An arginine on one of the target's helices faces a cluster of acidic side chains on the binder, at a site that also offers methionine, phenylalanine and other nonpolar residues. The target is a pyocin activator PrtN family protein from Roseobacteraceae, possibly just one domain of it, and the binder is a 94-residue minibinder. All structures and binding effects described here are predictions, and nothing has been measured.

Target sequence: MQTIFMLMGRYDARVMVPLEAVRQDFFPELSLNLLKTKTDSGEIPLVVTRLGSSQKSGRMVHVKDLADFLDEQVKKARTEARRKAA

Starting binder: SAEEDDDEAFEILGEMLELGLDPEEFREVGVAAVAFMRKVIAGEDVVDEIREVIRVARKLRRRARRRGDRRKVRRLNRILRRLRRVLRRAEAAQ

Modelled complex:
């Protein structure tokens, strides 16, 4: 099963999801401002899109980009688990 | 292995999403799936998340029974047997 179908279920088949919704689900330990900083810098390699040019413009995440990011996080978790078991 | 058990759970969630669900049911499965995935990424215990998937699958089965959808009930019976096996393995790993 593909990650994108799970996300379509979670986000009511929306193609673009507000960054705050992603934060609540996957980064509950971070404030929204900190998540913005970390995604802007590339520390968290999640692709984020602004829907306008103003400071108040919403930050959105395309569900395909979120699915790709989450797949990479699962891979990293498995690599780390195998390293610790060695 | 835990990796194999996690993959089995992901496959089961995928099968649930393919049952021909109404929008509310589709969302309920999606919410359970995201919660499960977050725990897998964190390397944390997934027992509660598997129990939630079971709760959702039982709810889907009740609805399918009321609707007279015998094929969906049979599919959900098989899904629930698989989920209970995954749950037992997750509980043993605690």
């Amino acid at each position: 099963m593909q990650t994108i179908f799970m996300l379509m279920g979670r986000y009511d088949a929306r193609v673009m999801v507000p960054l705050e919704a992603v934060r609540q689900d996957f980064f509950p330990e971070l404030s929204l401002n900190l998540l913005k900083t970390k995604t802007d810098s590339g520390e968290i390699p999640l692709v984020v899109t602004r829907l306008g040019s103003s400071q108040k413009s919403g930050r959105m995440v395309h569900v395909k980009d979120l699915a790709d990011f989450l797949d990479e996080q699962v891979k990293k978790a498995r690599t780390e688990a195998r390293r610790k078991a060695a | 292995s835990a990796e194999e058990d996690d993959d089995e759970a992901f496959e089961i969630l995928g099968e649930m999403l393919e049952l021909g669900l109404d929008p509310e049911e589709f969302r309920e499965v999606g919410v359970a799936a995201v919660a499960f995935m977050r725990k897998v990424i964190a390397g944390e215990d997934v027992v509660d998340e598997i129990r939630e998937v079971i709760r959702v699958a039982r709810k889907l089965r009740r609805r399918a029974r009321r609707r007279g959808d015998r094929r969906k009930v049979r599919r959900l019976n098989r899904i629930l047997r698989r989920l209970r096996r995954v749950l037992r393995r997750a509980e043993a790993a605690q």

The binder's first helix sets Glu3 and Asp7 against that arginine, the target's Arg78, and Phe10 and Leu17 against the target's Met6. Its second helix runs from the target's Gly9, Arg10 and Asp12 to Leu70, Gln73 and Val74. Every substitution is in the binder, and each mutant is made from and compared with the working design, the best one so far.

The first mutant changes Gly14 and Glu18 in the binder's first helix, neither in steady contact with the target. How would you describe the impact of G14E with E18W on binding?

Prediction: Strongly negative, most likely. The mutant cannot be placed on the target with confidence. The added bulk may crowd the interface, but there are no reliable contacts to show this or to single out either substitution.

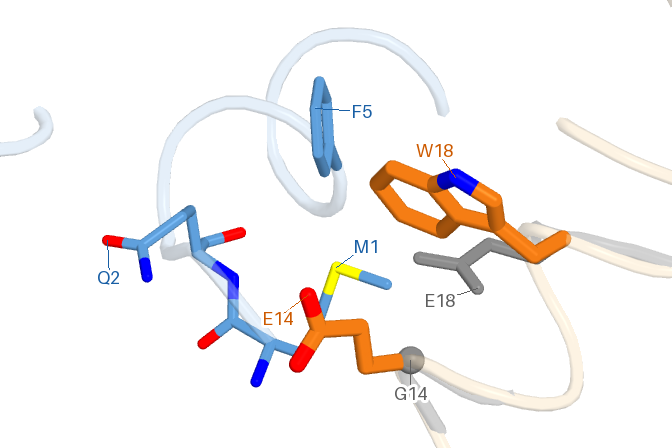
G14E and E18W laid onto the earlier design's pose near the target's Met1, Gln2 and Phe5, with old side chains gray, new ones orange and target residues blue. Dashes in these pictures mark polar contacts in a single prediction; the description keeps to bonds found in a majority of the models.

The binder's Leu17 rests on the target's Phe5 and Met6, while Gly14 makes no steady contact. What impact do G14L and L17F together have on binding strength?

Prediction: Binding strength decreases. Phe17 keeps the same partners and Leu14 reaches the target's Met1 and Gln2, but the binder's Arg27 loses its hydrogen bond to the target's Arg10 backbone. Larger side chains here may shift how the binder sits, so extra contact need not help.

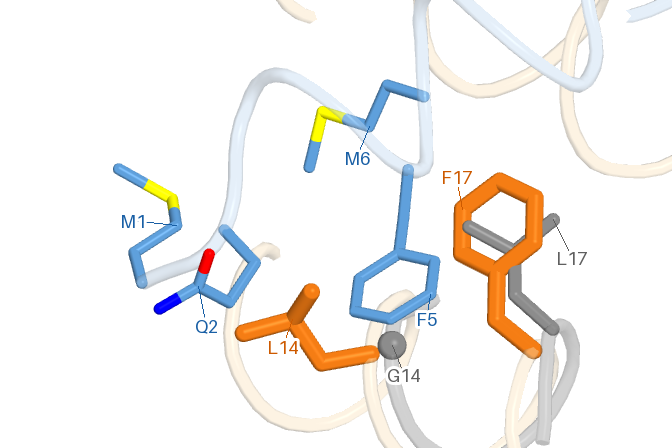
L17F and G14L beside the target's Met1, Gln2, Phe5 and Met6.

The binder's Asp7 forms a salt bridge with the target's Arg78. Is D7Y likely to strengthen binding?

Prediction: No, it probably weakens it. Tyr7 lies against Arg78 but has no charge to pair with it, and the binder's Glu3 loses its bridge to that arginine too. The binder's Phe10 gains contact with the target's Val74, apparently too little to repay the lost charge pairing.

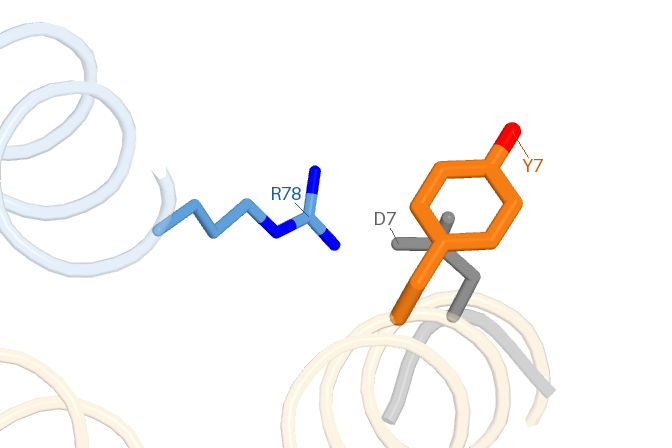
D7Y beside the target's Arg78.

In the binder's first helix, Asp6 only grazes the target's Arg78, and Glu18 has no steady partner. What verdict would you give D6A with E18D for binding the target?

Prediction: Unfavourable; binding goes down. Neither new residue touches the target steadily, and the contacts do not explain the drop. Less negative charge near Arg78 could matter, as could aspartate's weaker preference for helices.

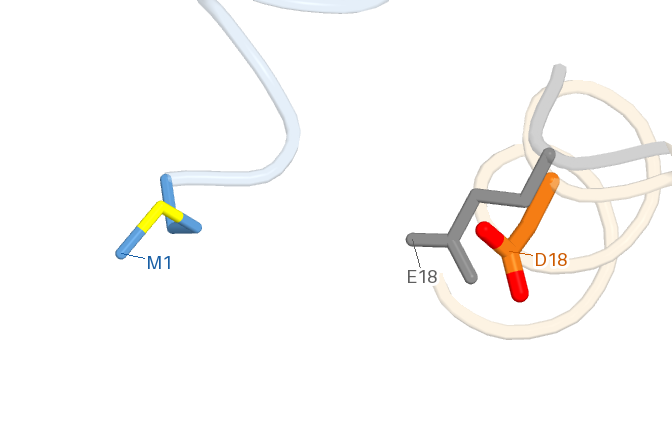
E18D near the target's Met1.

Ile41, in the binder's second helix, packs against the target's Gln73 and Val74. How would you describe the impact of I41L on binding?

Prediction: Strongly negative, most likely. No dependable model of the complex emerges. Leucine matches isoleucine in size and nonpolar character but branches one carbon farther from the backbone, which suggests that this spot is sensitive to shape.

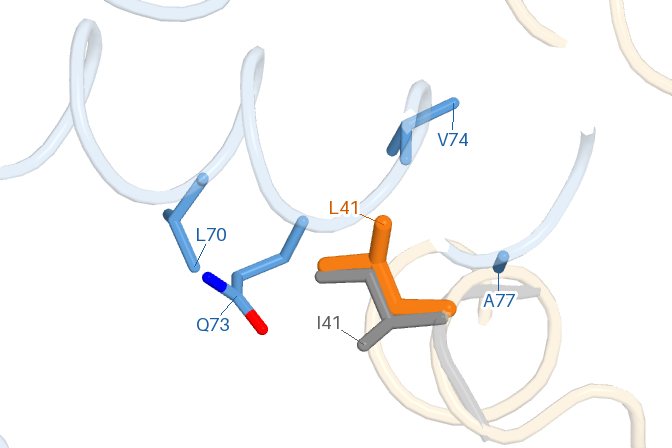
I41L laid onto the earlier design's pose, with the target's Leu70, Gln73, Val74 and Ala77.

Along the same binder helix, Phe26 lies on the target's Met8 and Gly9, and Val31 on the target's Arg10. What impact do F26L and V31Y together have on binding strength?

Prediction: Binding strength is essentially unaffected. Leu26 just brushes Gly9 and Tyr31 stays on Arg10. The binder's Arg27 loses both its hydrogen bond to the Arg10 backbone and its closeness to that residue's like charge, so gains and losses may cancel.

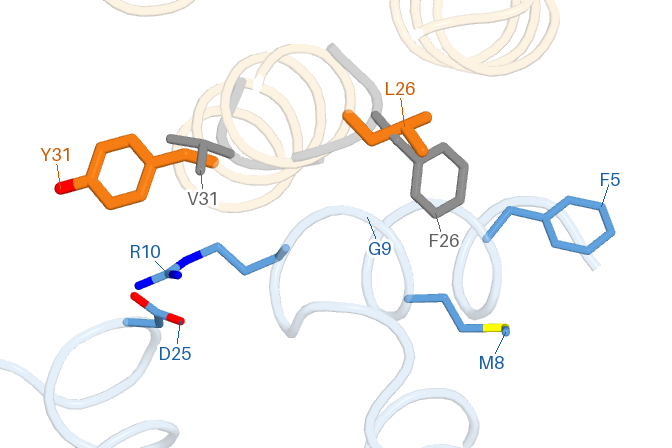
F26L and V31Y with the target's Phe5, Met8, Gly9, Arg10 and Asp25.

The working design still has its Phe26 on the target's Met8 and Gly9. Is F26I likely to strengthen binding?

Prediction: Yes, likely. Ile26 makes only glancing contact with Gly9, yet farther along the helix the binder's Val40 now meets the target's Val74. The ring seems dispensable, and a smaller side chain may let the helix settle better. F26I enters the working design.

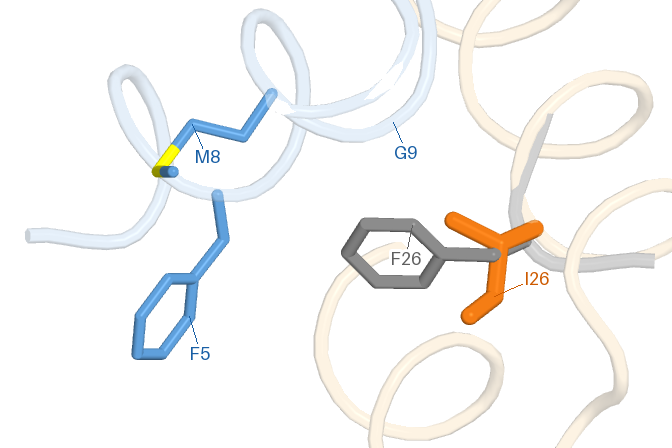
F26I beside the target's Phe5, Met8 and Gly9.

The binder's Asp6 sits at the very edge of contact with the target's Arg78. What verdict would you give D6E for binding the target?

Prediction: Neutral; binding is about flat. The longer Glu6 forms a salt bridge with Arg78, and the binder's Arg38 gains a hydrogen bond to the target's Asp25 backbone. With the binder's Glu3 and Asp7 already pairing with Arg78, another acid may add little. The substitution is not kept.

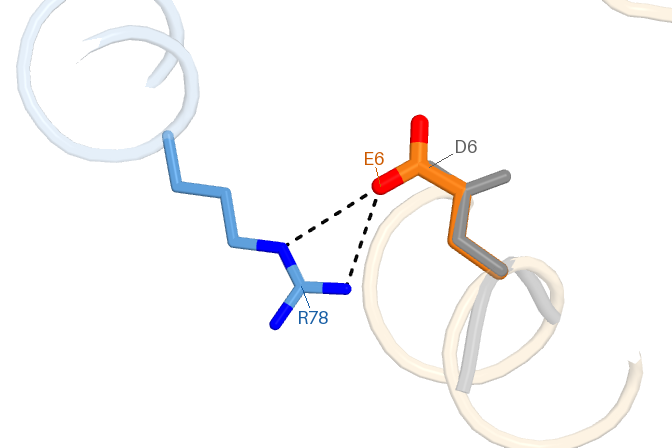
D6E beside the target's Arg78.

In the binder's second helix, Ile26 skims the target's Gly9, and Met37 packs against the target's Thr3 and Leu70. How would you describe the impact of I26L with M37L on binding?

Prediction: Positive, most likely. Leu26 still hardly reaches Gly9, and Leu37 keeps Leu70 but leaves Thr3. The contacts offer no clear reason for the gain. Leucine suits helices better than isoleucine and is less flexible than methionine, so either substitution could contribute. Both join the working design.

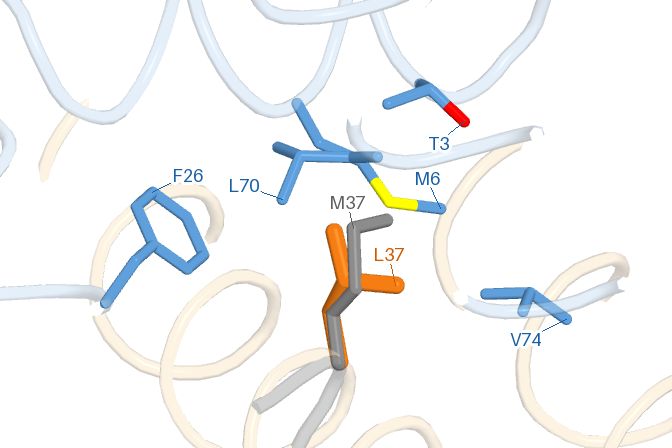
M37L among the target's Thr3, Met6, Phe26, Leu70 and Val74.

The binder's Asp7 remains paired with the target's Arg78. What impact does D7E have on binding strength?

Prediction: Binding strength decreases. Glu7 keeps the salt bridge and also packs along Arg78, but the binder's Glu3 loses its own bridge to it, as happened with Tyr7. Charge alone is apparently not enough, and the short aspartate may leave the arginine better placed among its partners.

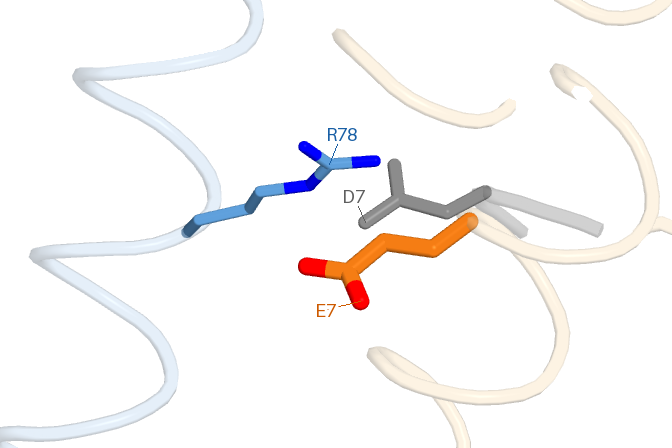
D7E beside the target's Arg78.

The binder's Leu17 touches the target's Phe5 and Met6, and its Ile41 now touches the target's Leu70 as well as Gln73 and Val74. Is L17Y with I41L likely to strengthen binding?

Prediction: No, it probably weakens it greatly. Tyr17 packs on Phe5 and hydrogen bonds to its backbone but leaves Met6. Leu41 gives up Leu70, and the binder's Glu3 loses its bridge to the target's Arg78. Given its earlier effect alone, I41L could account for the drop, leaving the role of L17Y uncertain.

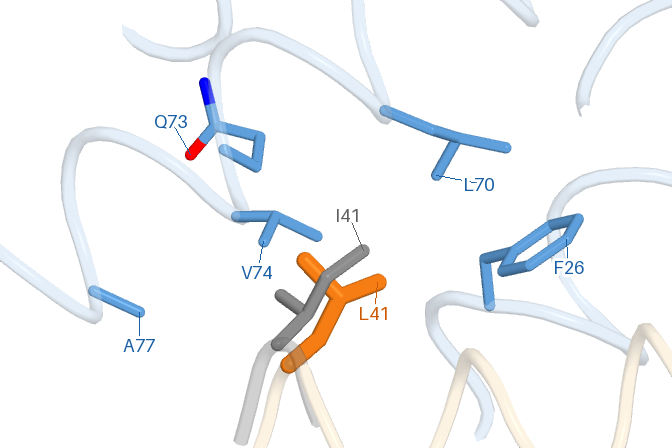
I41L with the target's Phe26, Leu70, Gln73, Val74 and Ala77.

Glu3, near the start of the binder, lies against the target's Arg78 and forms salt bridges with it and Arg82. What verdict would you give E3S for binding the target?

Prediction: Unfavourable; binding goes down. Ser3 scarcely reaches Arg78 and pairs with neither arginine. Serine probably lacks both the length and the charge this basic patch calls for.

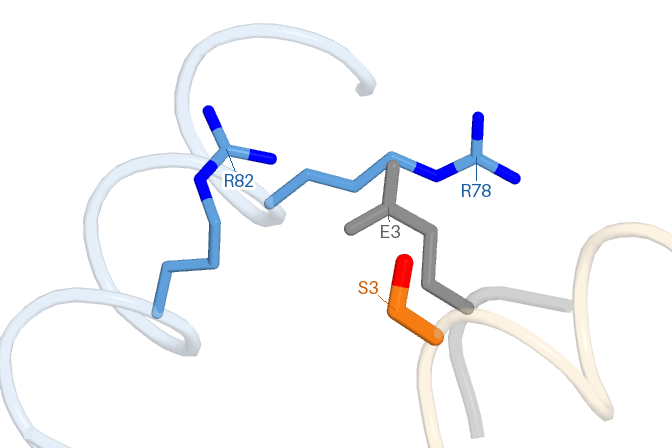
E3S beside the target's Arg78 and Arg82.

The binder's Phe10 covers the target's Met6, and its Val34 nestles against the target's Arg10, Asp25 and Phe26. How would you describe the impact of F10V with V34A on binding?

Prediction: Strongly negative, most likely. Val10 touches the target's Gln2 and Met6, Ala34 loses Asp25, and the binder's Glu3 no longer bridges to the target's Arg78. Shrinking both side chains probably leaves the nonpolar middle of the interface underfilled, though their separate shares are unknown.

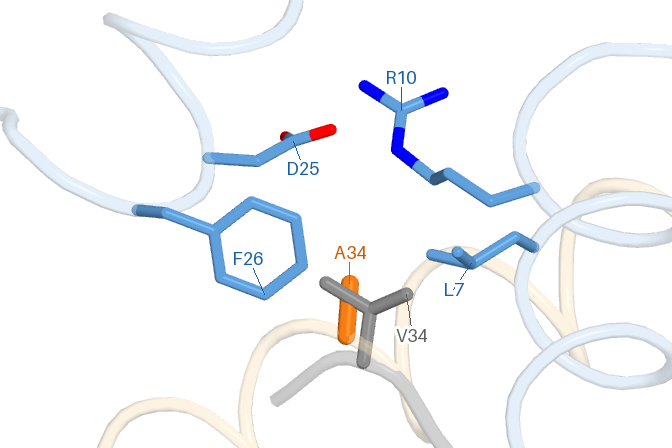
V34A with the target's Leu7, Arg10, Asp25 and Phe26.

Glu11, in the binder's first helix, makes only faint contact with the target's Gln2. What impact does E11N have on binding strength?

Prediction: Binding strength is essentially unaffected. Asn11 has no steady partner, and the original contact was presumably too marginal to matter. The working design keeps Glu11.

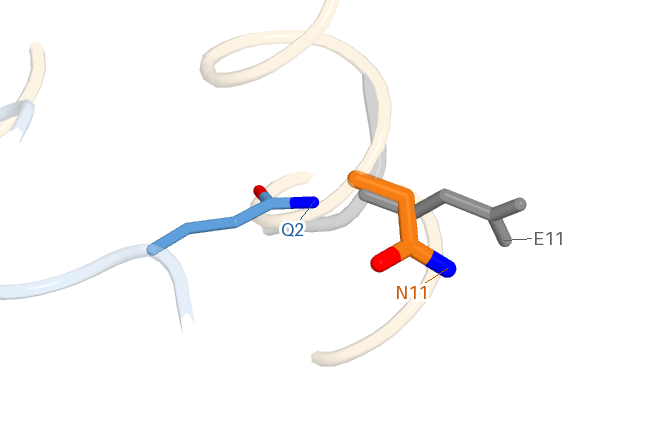
E11N near the target's Gln2.

The binder's Phe10 still rests on the target's Met6. Is F10H likely to strengthen binding?

Prediction: No, it probably weakens it greatly. His10 stays on Met6, but the binder's Leu37 loses the target's Leu70, and its Glu3 loses the bridge to the target's Arg78. Histidine is smaller and more polar than phenylalanine, so the position seems to need a large nonpolar side chain, which also fits the result with valine.

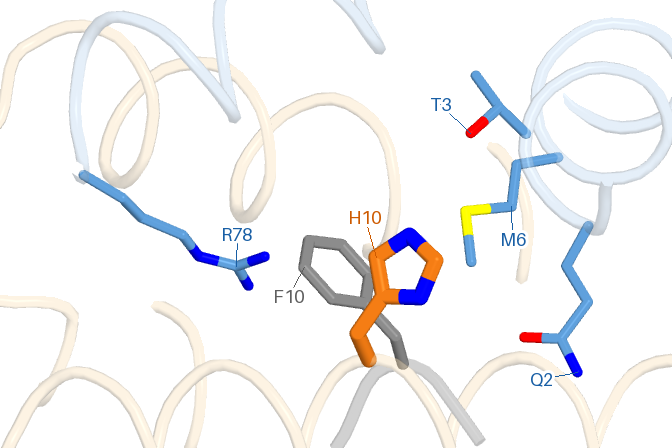
F10H among the target's Gln2, Thr3, Met6 and Arg78.

In the binder's second helix, Val31 leans on the target's Arg10, and Ile41 on the target's Leu70, Gln73 and Val74. What verdict would you give V31R with I41L for binding the target?

Prediction: Very unfavourable; binding goes down sharply. Arg31 packs on Arg10 but brings a like charge close to it. Leu41 again loses Leu70, and the binder's Glu3 its bridge to the target's Arg78. Repulsion may contribute, but I41L is damaging enough alone that the cost of V31R cannot be judged.

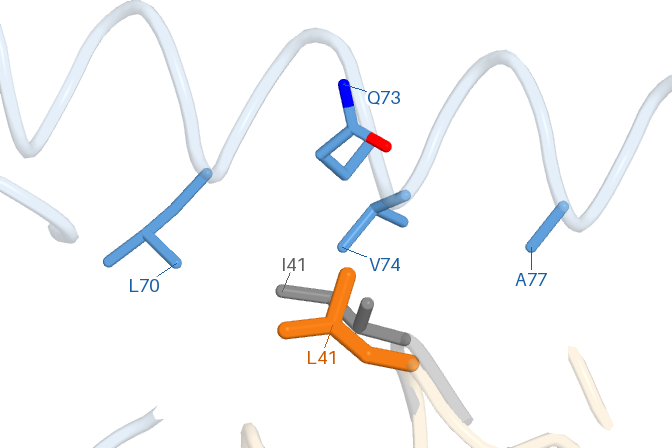
I41L with the target's Leu70, Gln73, Val74 and Ala77.

The binder's Asp6 grazes the target's Arg78, while its Arg27 forms a salt bridge with the target's Asp12, close to the positive Arg10. How would you describe the impact of D6E with R27K on binding?

Prediction: Positive, most likely. Glu6 bridges to Arg78 as the binder's Glu3 gives up that bridge. Lys27 keeps the salt bridge and adds packing on Asp12, still near Arg10. Elsewhere, the binder's Phe10 reaches the target's Thr3 and its Arg38 hydrogen bonds to the target's Asp25 backbone, though its Leu37 loses the target's Leu70. D6E alone was neutral in an earlier design, which hints at R27K or the combination, but lysine is never tested alone. Both substitutions are kept.

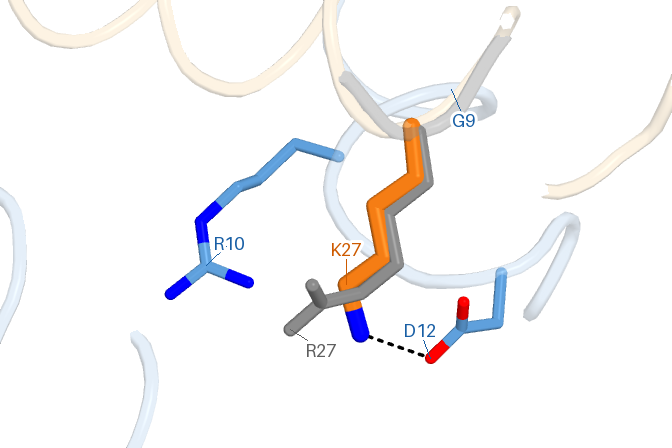
R27K beside the target's Gly9, Arg10 and Asp12.

This mutant is the best design overall. Carrying D6E, F26L, R27K and M37L, it has a confidently modelled interface and is predicted to bind far better than the starting binder.

Final binder: SAEEDEDEAFEILGEMLELGLDPEELKEVGVAAVAFLRKVIAGEDVVDEIREVIRVARKLRRRARRRGDRRKVRRLNRILRRLRRVLRRAEAAQ

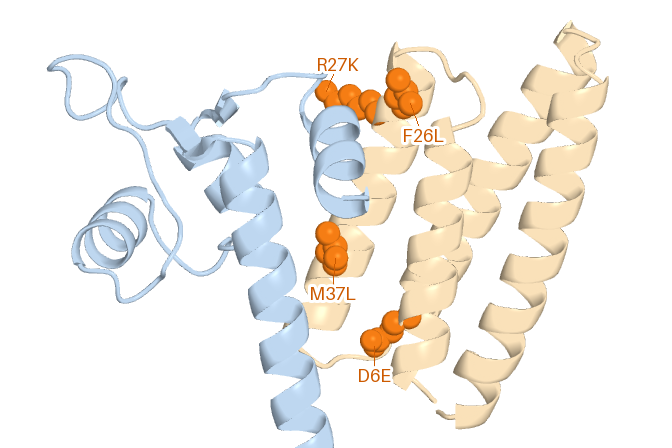
The whole final complex, with the target pale blue, the binder pale orange and the side chains that differ from the start as orange spheres.

For this target, the predictions favor acids facing its Arg78 and Arg82: glutamate at binder position 3 and the short aspartate at 7, with glutamate acceptable at 6. They favor a large nonpolar ring at binder position 10, over the target's Met6, and isoleucine at 41, against the target's Leu70, Gln73 and Val74. On evidence from paired substitutions only, they also favor leucine at binder positions 17 and 37, valine at 34, and lysine at 27 opposite the target's Asp12. Binder position 26 does well with an aliphatic side chain in place of a ring, while position 11 seems to matter little.

The changes to avoid in the binder are leucine at 41, a smaller or more polar residue at 10, serine at 3 and a longer side chain at 7. Added bulk around positions 14, 17 and 18 is also suspect. Throughout, a side chain's fit appears to count for more than simply reaching additional target residues.